Designing a minibinder against a DUF305 domain protein

The target is a DUF305 domain-containing protein from Actinomycetota, and the sequence used may be just one domain of it. The site is a helical surface that combines a small hydrophobic patch with many polar and acidic side chains. All structures and binding effects here are computational predictions, with no experimental measurements behind them.

Target sequence: MTAIIPHHRAAIQMAELDLERGESPDIRTHAENIIANQQHQIDQFTRWLDEWHGLTPEEAKEEAPREARREMAKMDRETEQMIEELRRVEEGEGFDKAFVVRMIPHHQGGIIEFLEPQSRAPHAELRVAAATGILNQEAEVVDFRTWLSAQEGED

Starting binder, 68 residues: RTLRELREEAVEYFDDVVAPALQRDPDVAVDYAVRQKRDSDGNPVVVLYIAVLTGDGITVESETFSAN

Here is the predicted structure of the unmutated complex.
Amino acid sequence: MTAIIPHHRAAIQMAELDLERGESPDIRTHAENIIANQQHQIDQFTRWLDEWHGLTPEEAKEEAPREARREMAKMDRETEQMIEELRRVEEGEGFDKAFVVRMIPHHQGGIIEFLEPQSRAPHAELRVAAATGILNQEAEVVDFRTWLSAQEGED
Amino acid sequence: RTLRELREEAVEYFDDVVAPALQRDPDVAVDYAVRQKRDSDGNPVVVLYIAVLTGDGITVESETFSAN
Repeated sequence: MTAIIPHHRAAIQMAELDLERGESPDIRTHAENIIANQQHQIDQFTRWLDEWHGLTPEEAKEEAPREARREMAKMDRETEQMIEELRRVEEGEGFDKAFVVRMIPHHQGGIIEFLEPQSRAPHAELRVAAATGILNQEAEVVDFRTWLSAQEGED
Repeated sequence: RTLRELREEAVEYFDDVVAPALQRDPDVAVDYAVRQKRDSDGNPVVVLYIAVLTGDGITVESETFSAN
């Protein structure tokens, strides 16, 4: 739960950049879906951290074991580097491709983060949210790959 | 109607109708995802995917929201 919130915030930042600088209507639609669905989950997880543990997302991160904090800090640095790479891409058609290519592995990381909670979280609400997150992000990866093929397969 | 307005309608339907009805049973948990897409005629639609967890597992149902 703790690592998923910053993962979703990063996805939202990248999606917002695409709304500003991309030009594909299809990709804009996917960016809007990412913002809506991942903000919904951030709100859920923030509420549950408070209700179940009395913690903010920041407090939960700080109270994590040292090895987990090191892992989260590494993920945060890698994510920030990815976002900075996107910020350097010129707006237009190339931006949409740069966004999609980076969002695919980012979504796959989010899917992996949901596998344990889906099967092992003690709260049913978290199990159903994890399943929903897996299903939605997998569908988005399929759509992104389909879009990339259409761009690259034009002969 | 815009895709954002349709998406907001779908979320309100989940919050106001679906979740209250299903969670009358305290052992049921629910969640949703929304997806903007186009129908076979090219018209914008929003699909609300509803995940329902019971003791027997998770099922997914959907509702479609469109301007027409």

At the start, a binder loop carrying A29, D31 and Y32 lies against target H40, Q44 and the patch around A124 and V128. The binder's first strand follows, with backbone hydrogen bonds to target N33 and N37 and a salt bridge from its R35 to target D143. Substitutions are always in the binder, and each variant is built on and compared with the incumbent, the leading design at that point.

The first variant, S66R, is predicted to leave the stability of the complex about unchanged. This loop position near the binder's C-terminus makes no lasting contact with the target as serine or arginine, so the new charge has no evident partner. The starting design remains the incumbent.

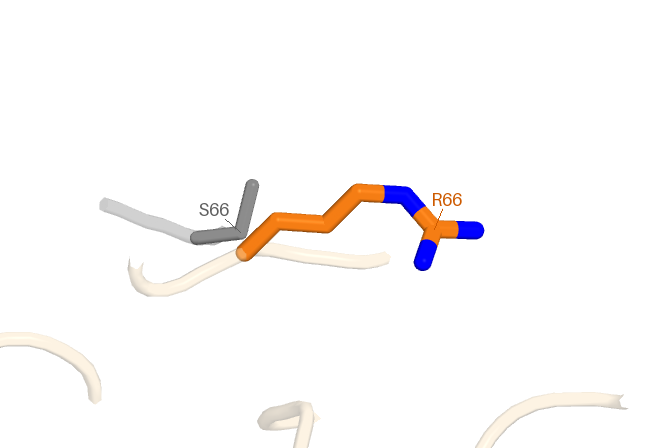
S66R, with no target residue near enough to draw; close-ups show the old side chain in gray, the new one in orange and target residues in blue. Dashes in these pictures mark polar contacts in a single prediction; the text counts only contacts that most of the models share.

A29G with Q36N is predicted to destabilize the complex greatly. In the loop, glycine lacks the methyl group that rested against target A124 and V128, and binder D31 also loses touch with target T132. On the first strand, asparagine keeps the backbone hydrogen bond to target N33 but loses glutamine's hydrogen bonds to target T29 and E32. Either substitution could be responsible, and neither is kept.

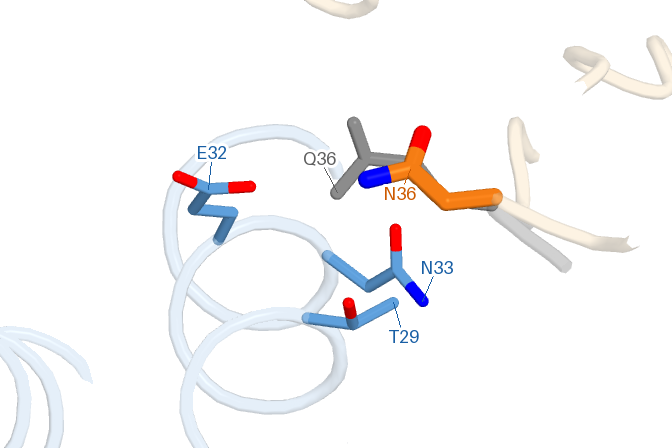
Q36N beside target T29, E32 and N33.

Combining V30L, Y32E and L53I brings a large predicted destabilization, and the binder can no longer be placed reliably. In the incumbent, loop residue V30 only grazes target V128, Y32 lies against and hydrogen-bonds to target H40, and L53 on the second strand covers target A124, R127 and V128. Losing the aromatic ring or reshaping the leucine might each matter, but their effects can't be separated.

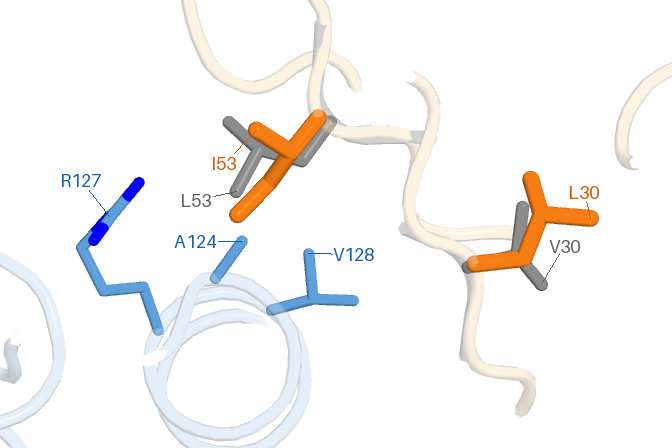
L53I and V30L with target A124, R127 and V128.

L3I plus A33G is also predicted to destabilize the complex severely, leaving no trustworthy binding geometry. L3, in the binder's first helix, has no persistent target contact, whereas A33 on the first strand sits against target N136. Glycine removes that methyl group and makes a strand more flexible, so it is the likelier suspect, though it isn't tested alone.

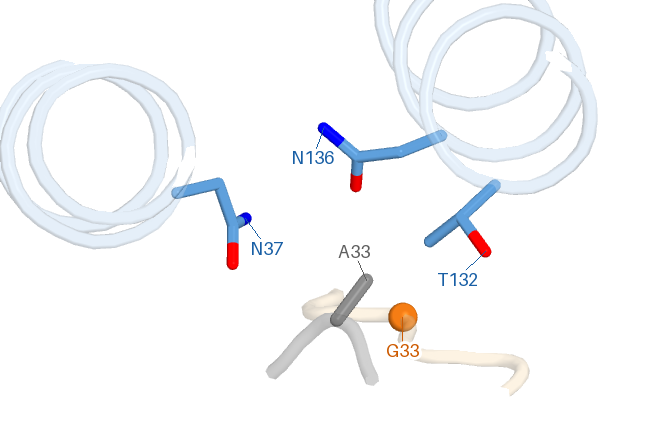
A33G laid onto the earlier design's pose, near target N37, T132 and N136.

A51P, on the second strand, is predicted to stabilize the complex. Alanine only brushes target V128 and T132, while the proline ring settles against T132. Its extra carbons probably fill a small gap, and its restricted backbone may help hold the local shape. This variant becomes the incumbent.

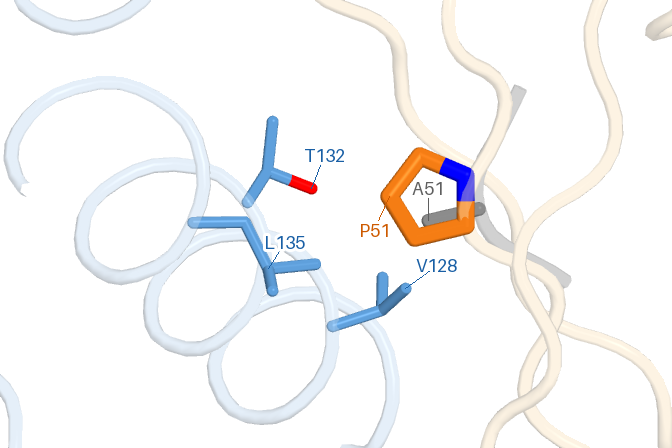
A51P with target V128, T132 and L135.

With Y32L, the prediction is a strongly destabilized complex. Leucine still reaches target H40 from the binder loop, but the hydrogen bond is gone. As this is the only substitution, it suggests that hydrophobic contact is not enough here, and that tyrosine's hydroxyl, its flat ring or both are important.

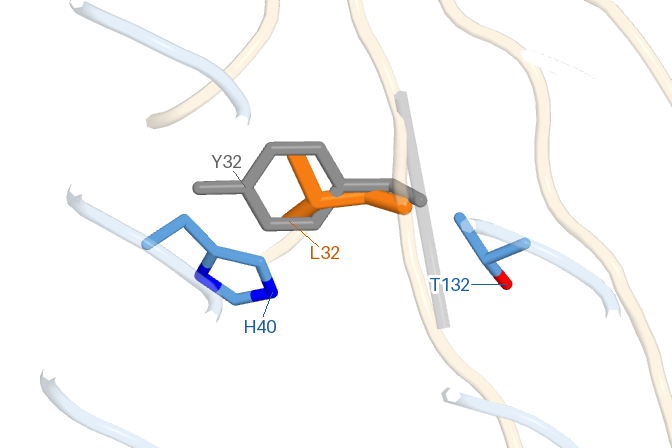
Y32L next to target H40 and T132.

A33R and L53Q together are predicted to destabilize the complex. Arginine on the first strand adds target T132 to the existing N136 contact, but glutamine on the second keeps only V128, giving up target A124 and R127. Binder R35 also loses contact with target A139. A polar amide seems a poor match for the patch that leucine covers, although the bulky arginine may share the blame.

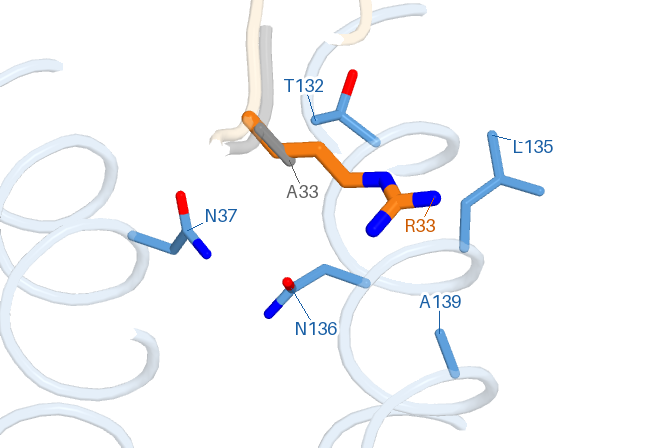
A33R among target N37, T132, L135, N136 and A139.

Q36R alone is predicted to destabilize the complex sharply. The glutamine lies against target T29 and N33, and the arginine keeps T29, leaves N33 and forms a salt bridge with target D26. A new charge pair is no guarantee of improvement: an exposed one often contributes little, and accommodating the long side chain may disturb the first strand's fit.

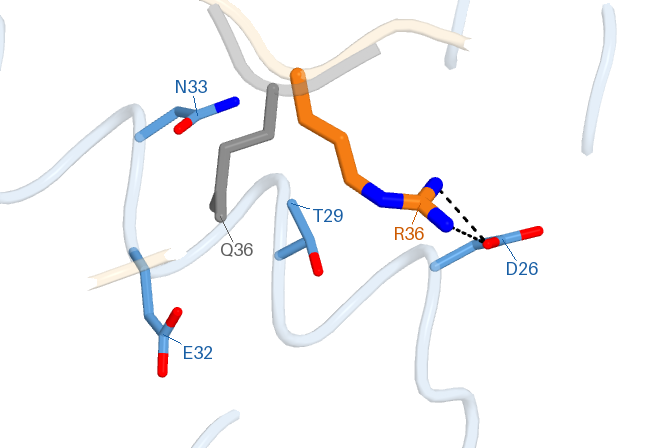
Q36R with target D26, T29, E32 and N33.

The next variant carries R7M, Y32F and V60E, and is predicted to destabilize the complex. Methionine in the first helix gives up a salt bridge with target E32 for a faint touch on target A36. Phenylalanine stays against target H40 but has no hydroxyl for the hydrogen bond. Position 60, on the third strand, only skims target L135 either way, and binder R35 loses target A139. The setback is smaller than with Y32L, hinting that the ring has value of its own.

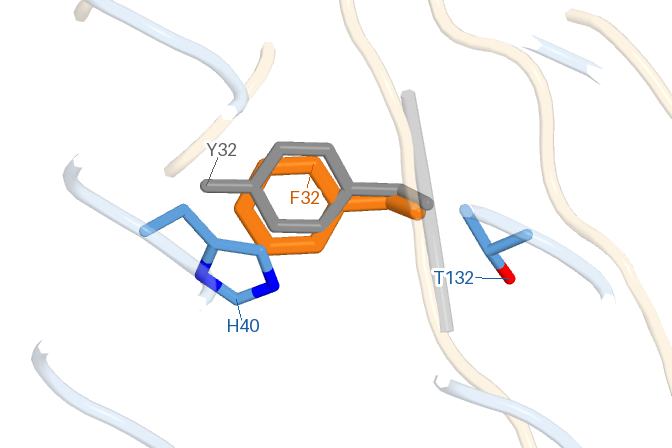
Y32F beside target H40 and T132.

For V30I with L53R, the predicted destabilization is large. Loop position 30 stays at the fringe of target V128. Arginine at 53 still contacts target R127 and V128, but loses A124 and brings its positive charge close to that of R127. Repulsion is a plausible cause, and the A51P design remains the incumbent.

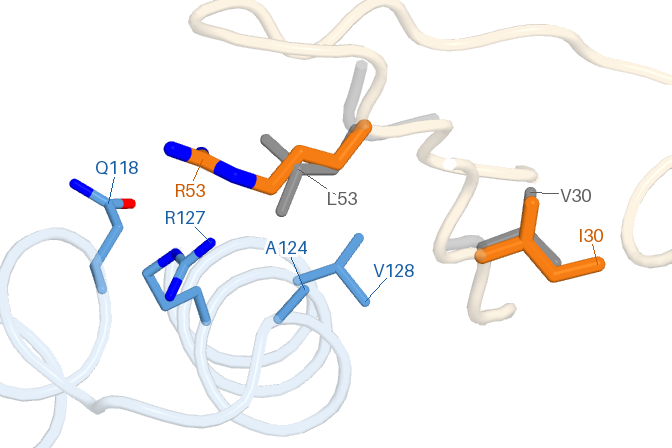
L53R and V30I with target Q118, A124, R127 and V128.

V34A and I58L together are predicted to stabilize the complex. Position 34 on the first strand keeps its hydrogen bond to target N37, which uses the binder's backbone and so doesn't need valine. On the third strand, leucine makes real contact with target A131, which isoleucine hardly reaches. Binder R7 also comes to rest against target A36, perhaps because alanine leaves more room. Both substitutions enter the new incumbent.

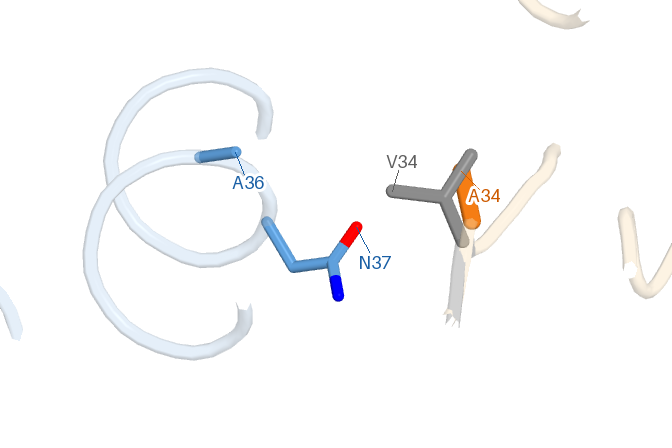
V34A near target A36 and N37.

Making the reversions A34V and P51A is predicted to destabilize the complex. The backbone bond to target N37 survives, but position 51 returns to marginal contact with target V128 and T132. Binder R7 trades its target A36 contact and a hydrogen bond to target N33 for a salt bridge with target E32, while binder Q36 gains contact with target T29. Since L58 is still present, it evidently can't replace the combination of A34 and P51, which both stay.

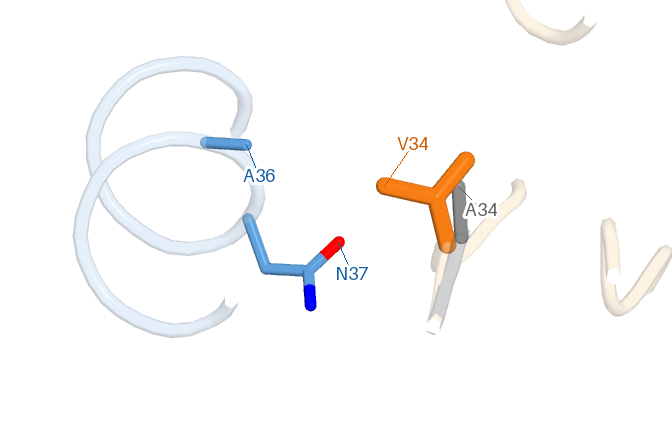
A34V near target A36 and N37.

Y32A with R35K is predicted to destabilize the complex heavily, and no dependable arrangement of the two chains emerges. Alanine removes the ring and hydroxyl that meet target H40. In the incumbent, R35 on the first strand hydrogen-bonds to target N136, lies against A139 and pairs with D143. Lysine keeps the charge but has fewer hydrogen-bonding options. Given Y32L, losing tyrosine could be damaging enough, so lysine's own effect is unknown.

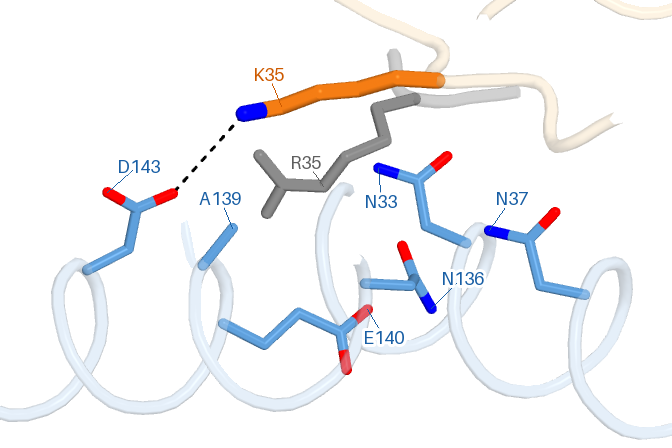
R35K with target residues including N136, A139, E140 and D143.

V30W is predicted to destabilize the complex. Despite its size, tryptophan makes no more than glancing contact with target V128, just as valine does. Meanwhile binder L53 loses target A124 and binder L58 loses target A131, suggesting that bulk in this loop displaces useful neighbors.

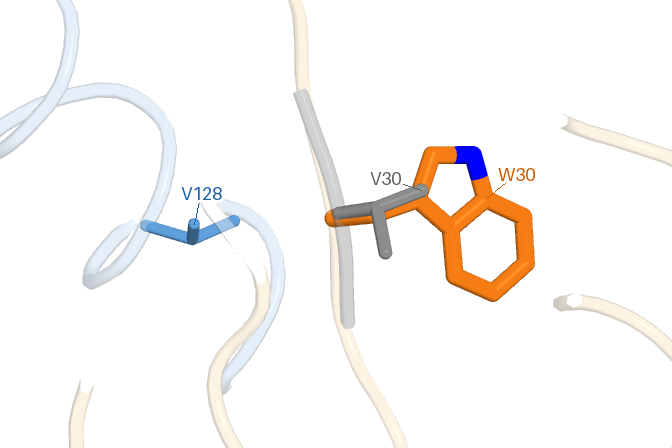
V30W next to target V128.

V18S, Q36G and P44D in combination are predicted to stabilize the complex. Position 18 in the first helix and position 44 on the second strand have no sustained target contact before or after. Glycine at 36 gives up the hydrogen bond to target E32 and the side-chain contact with N33, yet keeps the backbone bond to N33, and binder L3 now meets target T29. Removing the side chain may let the binder's helix approach more closely, though the other substitutions could act through the fold. All three carry forward into the new incumbent.

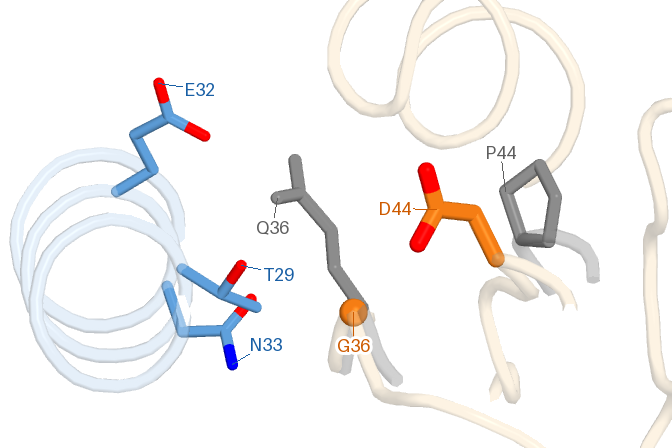
Q36G and P44D, with target T29, E32 and N33.

With L53F, the complex is predicted to be destabilized. Leucine here contacts target A124 and V128, whereas phenylalanine contacts R127 and V128. The ring is hydrophobic too, so the problem is probably shape, with the A124 end of the patch left uncovered.

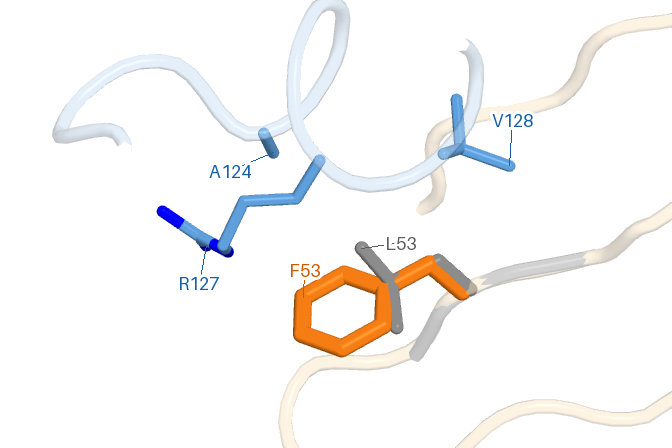
L53F with target A124, R127 and V128.

D31R, R35S and L53V jointly give a major predicted destabilization, with no reliable placement of the binder. The incumbent's loop residue D31 hydrogen-bonds to target H40 and Q44 while nestling against V128, A129 and T132, a niche that seems ill-suited to a long positive side chain. Serine at 35 can't form the salt bridge with target D143, and valine shortens the reach of position 53. No single substitution can be assigned the loss.

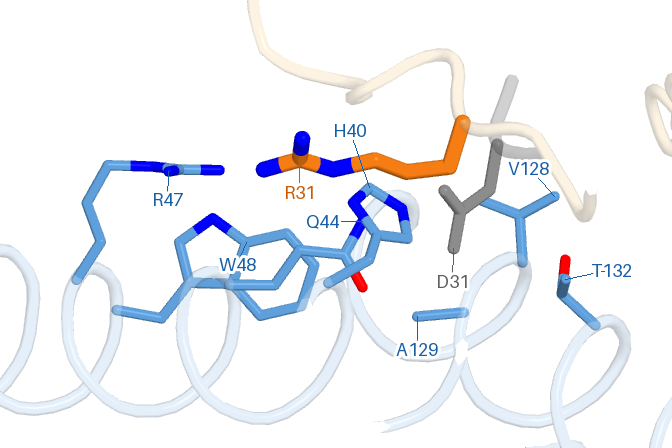
D31R laid onto the earlier design's pose, with target residues including H40, Q44, V128, A129 and T132.

The best design overall carries V18S, V34A, Q36G, P44D, A51P and I58L. Its interface is modelled with confidence, and it is predicted to form a much more stable complex than the starting binder.

Final sequence: RTLRELREEAVEYFDDVSAPALQRDPDVAVDYAARGKRDSDGNDVVVLYIPVLTGDGLTVESETFSAN

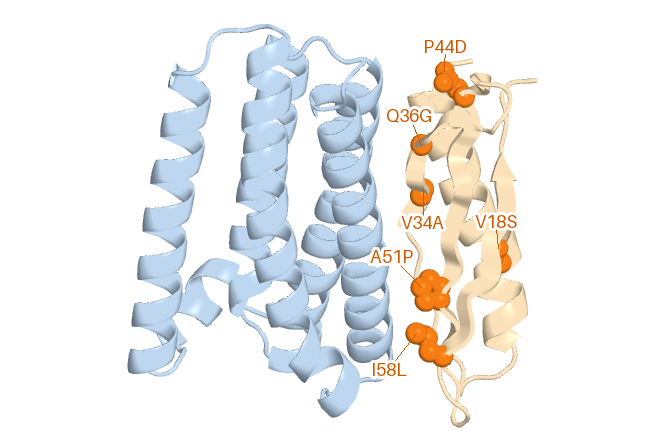
The final complex, with the target in pale blue, the binder in pale orange and side chains that differ from the start as orange spheres.

For this target, the predictions favor a close fit made with modest side chains around a few polar anchors. The clearest preferences, each supported by a single substitution, are binder tyrosine at 32 against target H40, proline at 51 against target T132, and leucine at 53 over target A124 and V128. Binder D31, bonding to target H40 and Q44, and R35, pairing with target D143, also look central, though they are only changed alongside other positions.

With the same caveat, the predictions favor small residues at binder 29, 33, 34 and 36, and leucine at 58 against target A131. Alanines at 29 and 33 supply snug contacts, while A34 and G36 bond to target N37 and N33 through their backbones. This arrangement accompanies contacts from the binder's helix, with L3 on target T29 and R7 on target N33 and A36. The predictions argue against losing the tyrosine at 32, adding tryptophan's bulk at 30, putting arginine at 36, or placing an aromatic, and probably a polar or positive, side chain at 53.